Target, a cupin domain from Eubacteriales: MSRFMTIKAEEIAEAFETERRQYFVGNLKRPQHIPFVKSETTEMGLTAYDKFTGEPAHRHSVAKEYAYVISGRTQYMDLDTREIYEYHAGDFFVTFPGTTYVQKAEAGTKMIFVKEPSINDKELVPMDEEAQKWMETEF

Starting design, a 90-residue minibinder: MSKGLVKPLKVSGIPILAVYLVENEEEAREKLRKLQKRIDVDYMVTEVNGKVYAVVYNLDEGLDAEEAEKIADEIFEGVEKEEVEEEEEE

The predicted pose of the binder on its target:
Amino acid sequence: MSRFMTIKAEEIAEAFETERRQYFVGNLKRPQHIPFVKSETTEMGLTAYDKFTGEPAHRHSVAKEYAYVISGRTQYMDLDTREIYEYHAGDFFVTFPGTTYVQKAEAGTKMIFVKEPSINDKELVPMDEEAQKWMETEF
Amino acid sequence: MSKGLVKPLKVSGIPILAVYLVENEEEAREKLRKLQKRIDVDYMVTEVNGKVYAVVYNLDEGLDAEEAEKIADEIFEGVEKEEVEEEEEE
Repeated sequence: MSRFMTIKAEEIAEAFETERRQYFVGNLKRPQHIPFVKSETTEMGLTAYDKFTGEPAHRHSVAKEYAYVISGRTQYMDLDTREIYEYHAGDFFVTFPGTTYVQKAEAGTKMIFVKEPSINDKELVPMDEEAQKWMETEF
Repeated sequence: MSKGLVKPLKVSGIPILAVYLVENEEEAREKLRKLQKRIDVDYMVTEVNGKVYAVVYNLDEGLDAEEAEKIADEIFEGVEKEEVEEEEEE
């Protein structure tokens, strides 16, 4: 058994040329552009937004998702309460299971995410016109 | 009939793989959970004009869309499948 497994920064950067989300750890069912560590209990990766991006409304029924913002700015709207949360470089937050939200991020935003467990439990949810307009409105 | 479905079901940047007309939301989610355990797709359950739809999306370029649709059709065997066409705008 190897004592270390390593993915160098340039390999990660190359992978981002095709997808904005890269997984380093998880119970992943899709082919990945980079090697990963298999785990059923932990999913971990990196999201990088090269342009202003809205992520459609969704929820996770089981998993908790931790996030740390490396750079940039992102906003989340809780669709049940309509509260808006803004996060910048250095911020940490958690989305708990069952929380329904829509996200947008400015160009240059990069985040580490950790989800536990690593299961496919994402459901997209309908957005009303207010939420859709908010998601599409650049900072 | 099904021509009016594209806009209400559209999620920006995410292609629709399949749409099924189901009797109720509970039935839709039960089948969609089974699907998600077999292949990595996203889904939405929504109501349009009083009818409940189970919508399957391809979120990722790495997904084999033909295989995903085949598995979805297997799980939704016997359930009415809608034809999904973009509405044309002149």

The site centred on a target strand, K122 to L124, and the loops around it. Binder strand 2 lay along this strand, where binder Y43 made a backbone hydrogen bond with target L124 and binder M44 covered target L124, V125 and P126. Binder Y57 also rested on target L124, and binder V11 on target P56. Polar contacts surrounded this nonpolar patch: binder R29, D40 and D42 formed salt bridges with target E123, R30 and K122, respectively, and binder Q36 and D40 hydrogen-bonded to target N120.

All structures were modelled, and every effect on binding is a prediction drawn from them, not a measurement. Swaps were made in the binder only, and each mutant was built from and compared with the reference, the best design up to that point.

## Mutant 1: D40Q, M44L, E61H

The swaps D40Q, M44L and E61H were together predicted to diminish binding. Binder loop residue Q40 reached target Y23 and K29 but lacked aspartate's salt bridge to target R30 and hydrogen bond to target N120. Binder L44 kept methionine's packing partners, while binder H61 removed a negative charge near target E19 and met target R30. The missing charge at position 40 was a plausible cause, though it was not isolated.

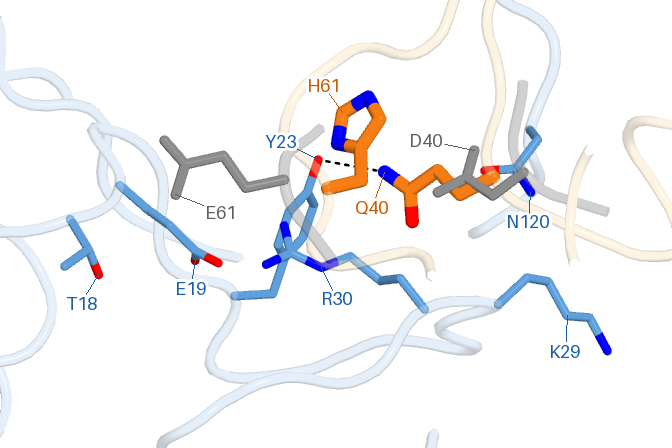
D40Q and E61H near target E19, Y23, K29, R30 and N120, with old side chains in gray, new ones in orange and target residues in blue. Throughout, dashed lines are the polar contacts of just the one model drawn; the text counts only contacts that most of the models share.

## Mutant 2: D60N

D60N was predicted to be harmless, leaving binding about the same and the reference unchanged. This loop aspartate had paired with target R30 while lying close to the like-charged target E19; asparagine only grazed R30. Losing an attraction and a repulsion together may have balanced out.

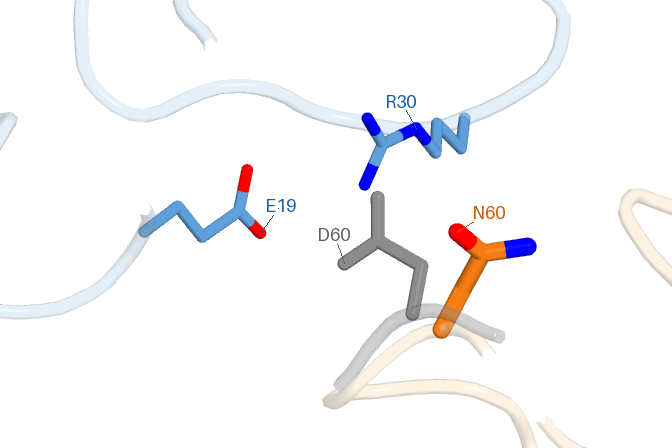
D60N beside target E19 and R30.

## Mutant 3: V6R, E90Q

The mutant carrying V6R and E90Q was superior by the score and became the reference. Neither binder position, 6 in helix 1 or 90 at the chain's end, made a lasting contact with the target before or after. Both swaps made the binder's net charge more positive, but the contacts did not explain the gain.

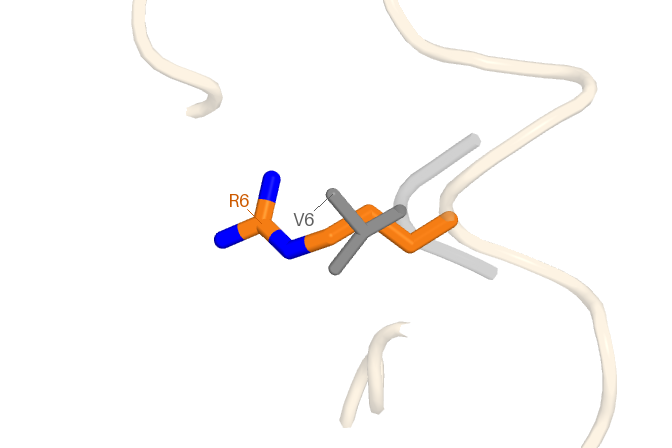
V6R, with no target residue near enough to be drawn.

## Mutant 4: V11M, R29N, Q36D

Combining V11M, R29N and Q36D was predicted to be very harmful. The mutant could not be placed reliably on the target. In the reference, binder V11 had touched target P56 and L124, while in helix 2 binder R29 had paired with target E123 and binder Q36 had hydrogen-bonded to target N120 and the K122 backbone. Asparagine cannot form a salt bridge, and aspartate lacks glutamine's donor group, so the helix may have lost its hold, although no single swap could be blamed.

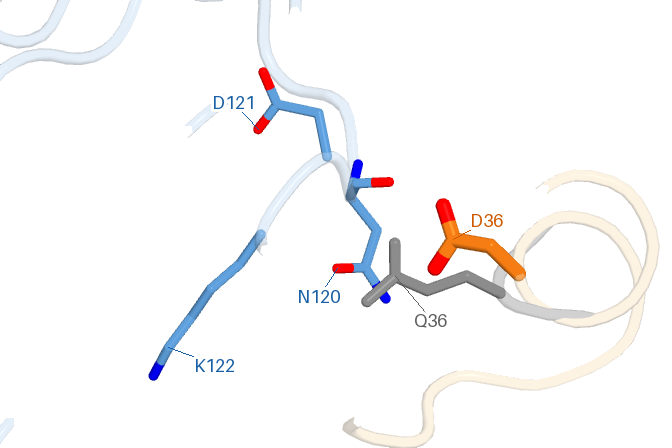
Q36D overlaid on the reference pose, with target N120, D121 and K122.

## Mutant 5: Q36R, G62N

Q36R with G62N was far inferior by the score. No dependable model of the complex emerged, so the new contacts were unknown. Arginine put a longer, charged side chain where binder Q36 had met target N120 and K122. Binder G62 had no regular partner on the target, but glycine allows loop shapes that other residues resist, so either swap could have contributed.

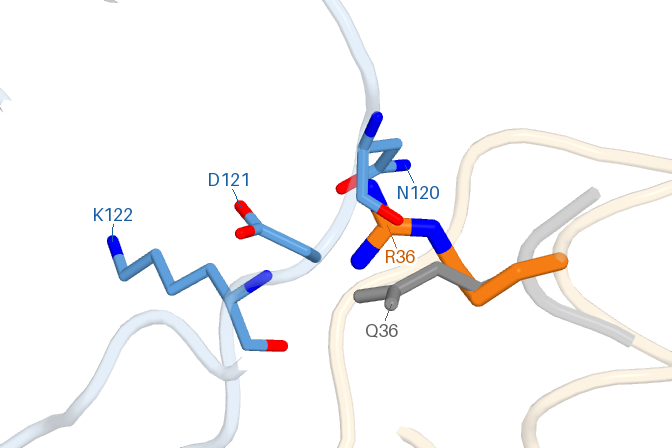
Q36R superimposed on the reference pose, beside target N120, D121 and K122.

## Mutant 6: V41T, D42Y

Predicted binding was diminished by V41T and D42Y. At the start of strand 2, binder Y42 still lay against target K122 and L124, but a hydrogen bond replaced the salt bridge to K122. Binder T41 and I39 gained backbone hydrogen bonds to target N120, while binder D40 lost its bond to that residue and engaged target K29. The cost may have come from the lost charge pair or from the rearranged loop.

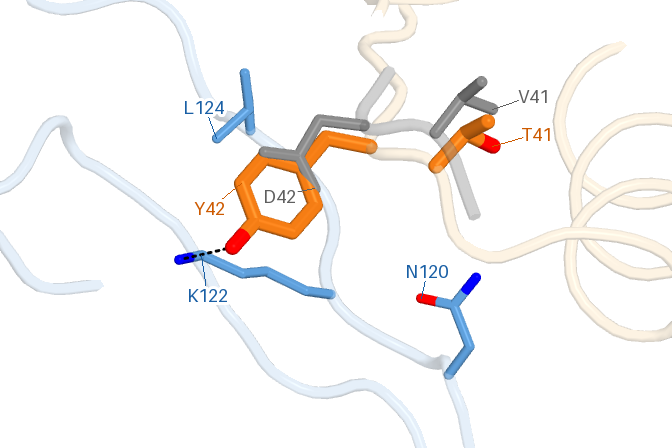
D42Y and V41T with target N120, K122 and L124.

## Mutant 7: Y57L

On its own, Y57L was predicted to be harmful. Leucine in binder strand 3 still touched target L124, but binder V11 came away from target P56 and L124, and binder D42 lost its salt bridge to target K122. The larger aromatic ring probably supported the neighbouring contacts as well as making its own.

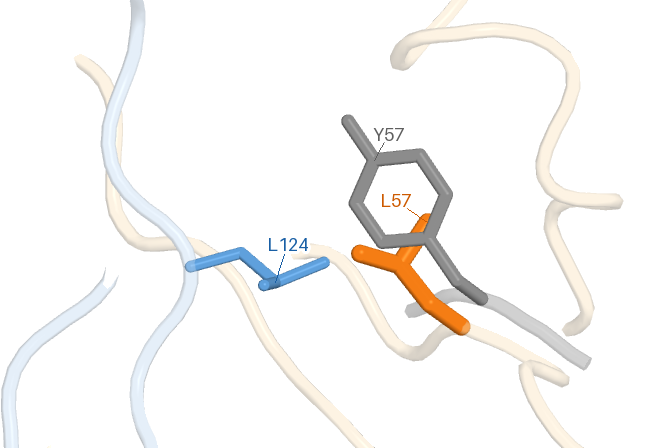
Y57L next to target L124.

## Mutant 8: Q36Y, D42W

Q36Y and D42W gave a mutant that was inferior by the score. Binder Y36 lay against target N120 and D121 without glutamine's hydrogen bond to the target K122 backbone, and binder W42 reached target H58 but could not form the salt bridge to K122. Packing also changed elsewhere, with binder I14 replacing binder V11 on target P56. The added aromatic surface apparently did not repay the contacts it displaced.

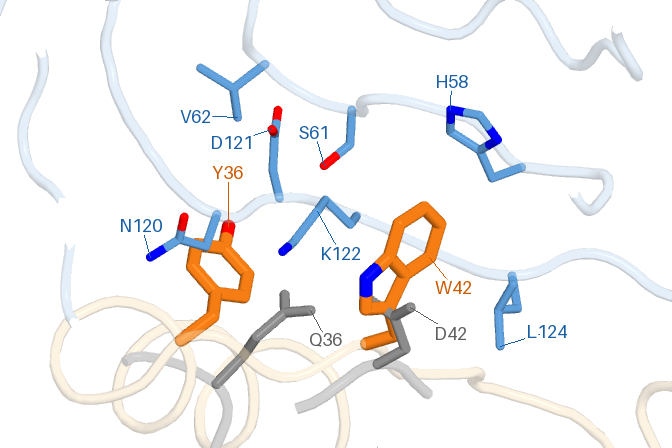
Q36Y and D42W among target H58, N120, D121, K122 and L124.

## Mutant 9: D40P

D40P was predicted to diminish binding sharply. The model no longer settled on a trustworthy arrangement of the two chains. Proline removed the carboxylate that had engaged target R30 and N120, and it also restricts the backbone and lacks an amide hydrogen. Both the chemistry and the shape of this binder loop may therefore have suffered.

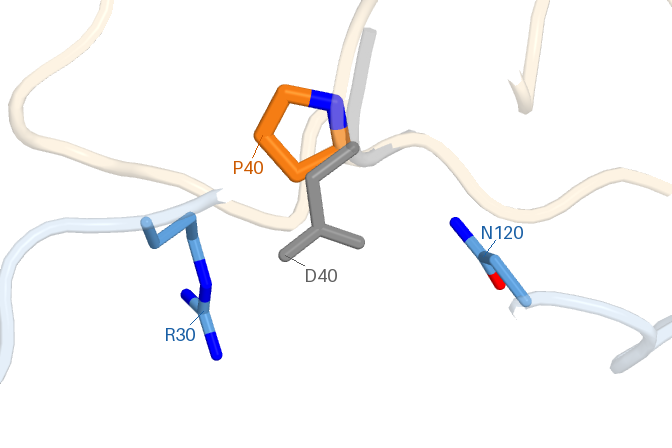
D40P overlaid on the reference pose, near target R30 and N120.

## Mutant 10: D40Y, V41S, D42Y

The adjacent swaps D40Y, V41S and D42Y were predicted to be strongly harmful. The binder's placement became uncertain. Binder V41 had only brushed target N120, whereas the flanking aspartates had paired with target R30 and K122. Removing both acids opposite these basic residues was a likely cause, though the swaps were not separated.

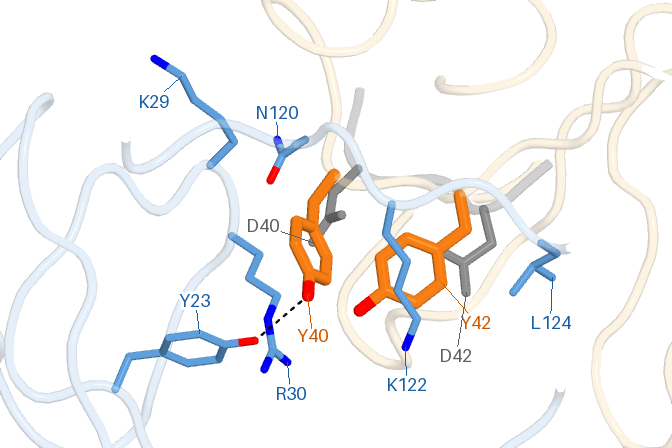
D40Y and D42Y with target Y23, K29, R30, N120, K122 and L124.

## Mutant 11: R29W, K37E, Y57V

With R29W, K37E and Y57V, the design was greatly inferior by the score. It yielded no reliable complex. Tryptophan could not preserve the salt bridge from binder R29 to target E123, and valine shrank the side chain facing target L124, as leucine had in mutant 7. Binder K37 had met target K29 through a backbone hydrogen bond, so the effect of reversing its charge was harder to infer.

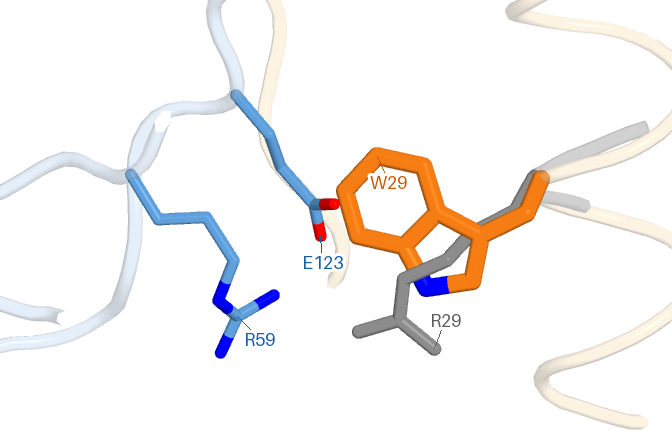
R29W placed on the reference pose, with target R59 and E123.

## Mutant 12: R29N

R29N alone was predicted to diminish binding greatly. The salt bridge to target E123 disappeared, and the binder adopted a different pose, with its N29 against target P56. Although arginine had sat near the like-charged target R59, its reach and charge seemed important for positioning helix 2. This swap could have accounted for much of the loss in mutant 4.

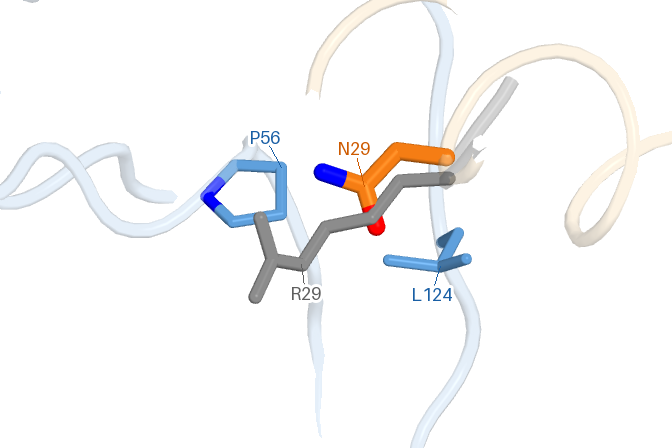
R29N with the earlier binder superimposed on the mutant's pose, beside target P56 and L124.

## Mutant 13: Q36A, K37D, L59E

Together, Q36A, K37D and L59E were predicted to boost binding, and this mutant became the reference. Binder loop residue L59 had scarcely reached target R30, whereas E59 formed a salt bridge with target R20, despite lying near target E55. Binder A36 kept contact with target N120 without glutamine's hydrogen bonds, and binder D37 retained the backbone bond to target K29. The pose shifted, bringing binder Y43 against target K122 and breaking the hydrogen bond from binder D40 to target N120. The new charge pair and the room left by alanine were both plausible contributors, but neither was tested alone in this step.

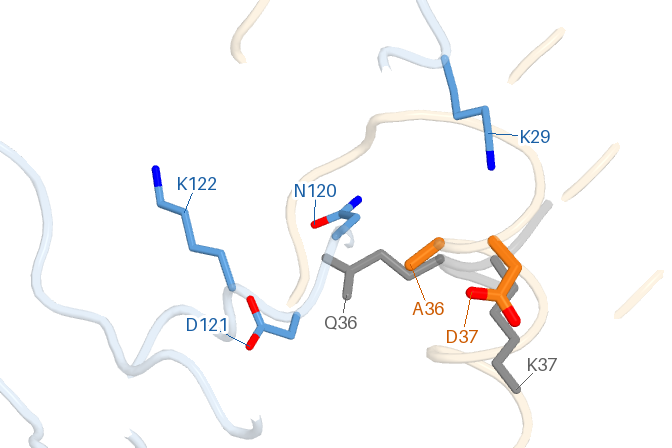
Q36A and K37D near target K29, N120, D121 and K122.

## Mutant 14: I14Y

I14Y was predicted to be helpful and was carried into the reference. Isoleucine in this binder loop had touched only target P56. Tyrosine kept that contact, extended to target L124 and hydrogen-bonded to target K122, while binder L63 came to rest on target R30. A ring tipped with a hydroxyl appeared well suited to a nonpolar patch bordered by lysine.

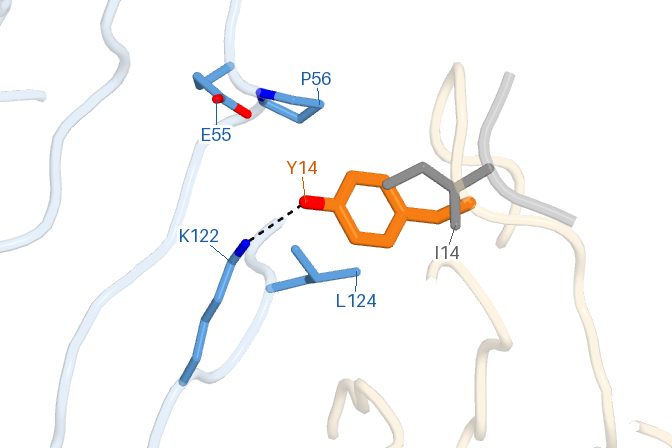
I14Y with target E55, P56, K122 and L124.

## Mutant 15: A36R

The A36R mutant was inferior by the score. Arginine restored hydrogen bonds to target N120 and the K122 backbone, like those of the original glutamine. However, binder D40 lost its hydrogen bonds to the target K29 backbone, and binder V11 left target L124. The long side chain may have gained local contacts at the expense of the binder's overall fit.

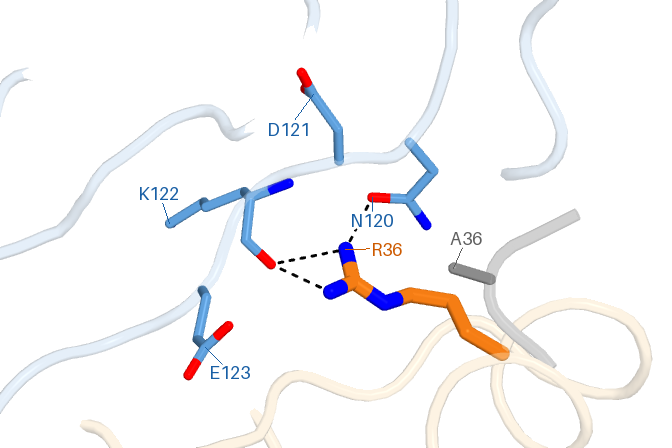
A36R beside target N120, D121, K122 and E123.

## Mutant 16: D40E

D40E was predicted to be severely harmful. Glutamate kept the salt bridge to target R30 and the packing against target K29 and R30, but both the main-chain and side-chain hydrogen bonds to the K29 backbone vanished. Binder L63 also lost touch with target R30. Charge alone thus seemed insufficient: one extra methylene probably disturbed the close fit between the two loops.

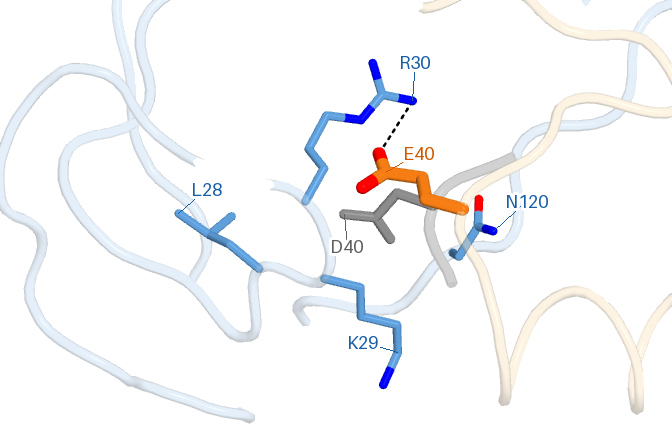
D40E with target L28, K29, R30 and N120.

## The final design

Mutant 14 was the best design overall. It carried V6R, I14Y, Q36A, K37D, L59E and E90Q, was far superior to the starting design by the score, and had a confidently predicted interface.

Final sequence: MSKGLRKPLKVSGYPILAVYLVENEEEAREKLRKLADRIDVDYMVTEVNGKVYAVVYNEDEGLDAEEAEKIADEIFEGVEKEEVEEEEEQ

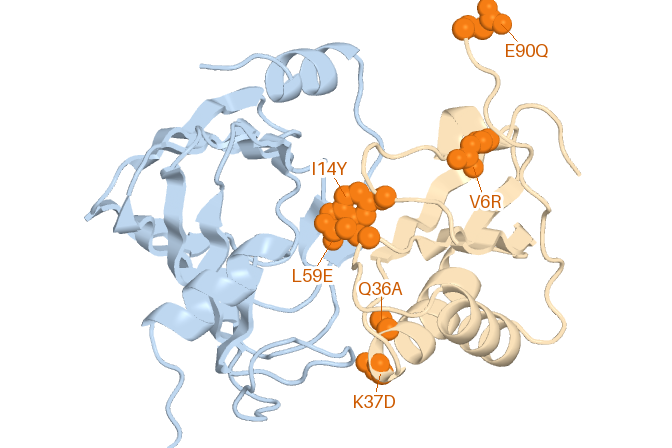
The whole final complex, with the target in pale blue, the binder in pale orange and side chains that differ from the start as orange spheres.

## What the predictions favored

The predictions favored a binder strand paired with the target backbone at L124, as through binder Y43, with nonpolar side chains around it. Binder M44 covered target L124 to P126, binder V11 and Y14 spanned target P56 and L124, and binder Y57 leaned on target L124. At positions 14 and 57, tyrosine was preferred to the aliphatic alternatives tried.

Around this core, the models favored arginine at binder position 29, facing target E123, and specifically aspartate at position 40, fitting both target R30 and the K29 backbone. Alanine was preferred to arginine at binder position 36. A glutamate at binder position 59, facing target R20, belonged to a favorable combination, whereas the charge on binder D60 appeared dispensable.

The predictions argued against replacing binder R29 or D40, even with glutamate in the latter case, and against shrinking binder Y57. Aromatic residues at binder positions 36 and 42 also fared poorly, although they were tried only in combination. Added contacts were no guarantee of better predicted binding, particularly when they came at the cost of the hydrogen bonds to target K29 or the packing around target L124.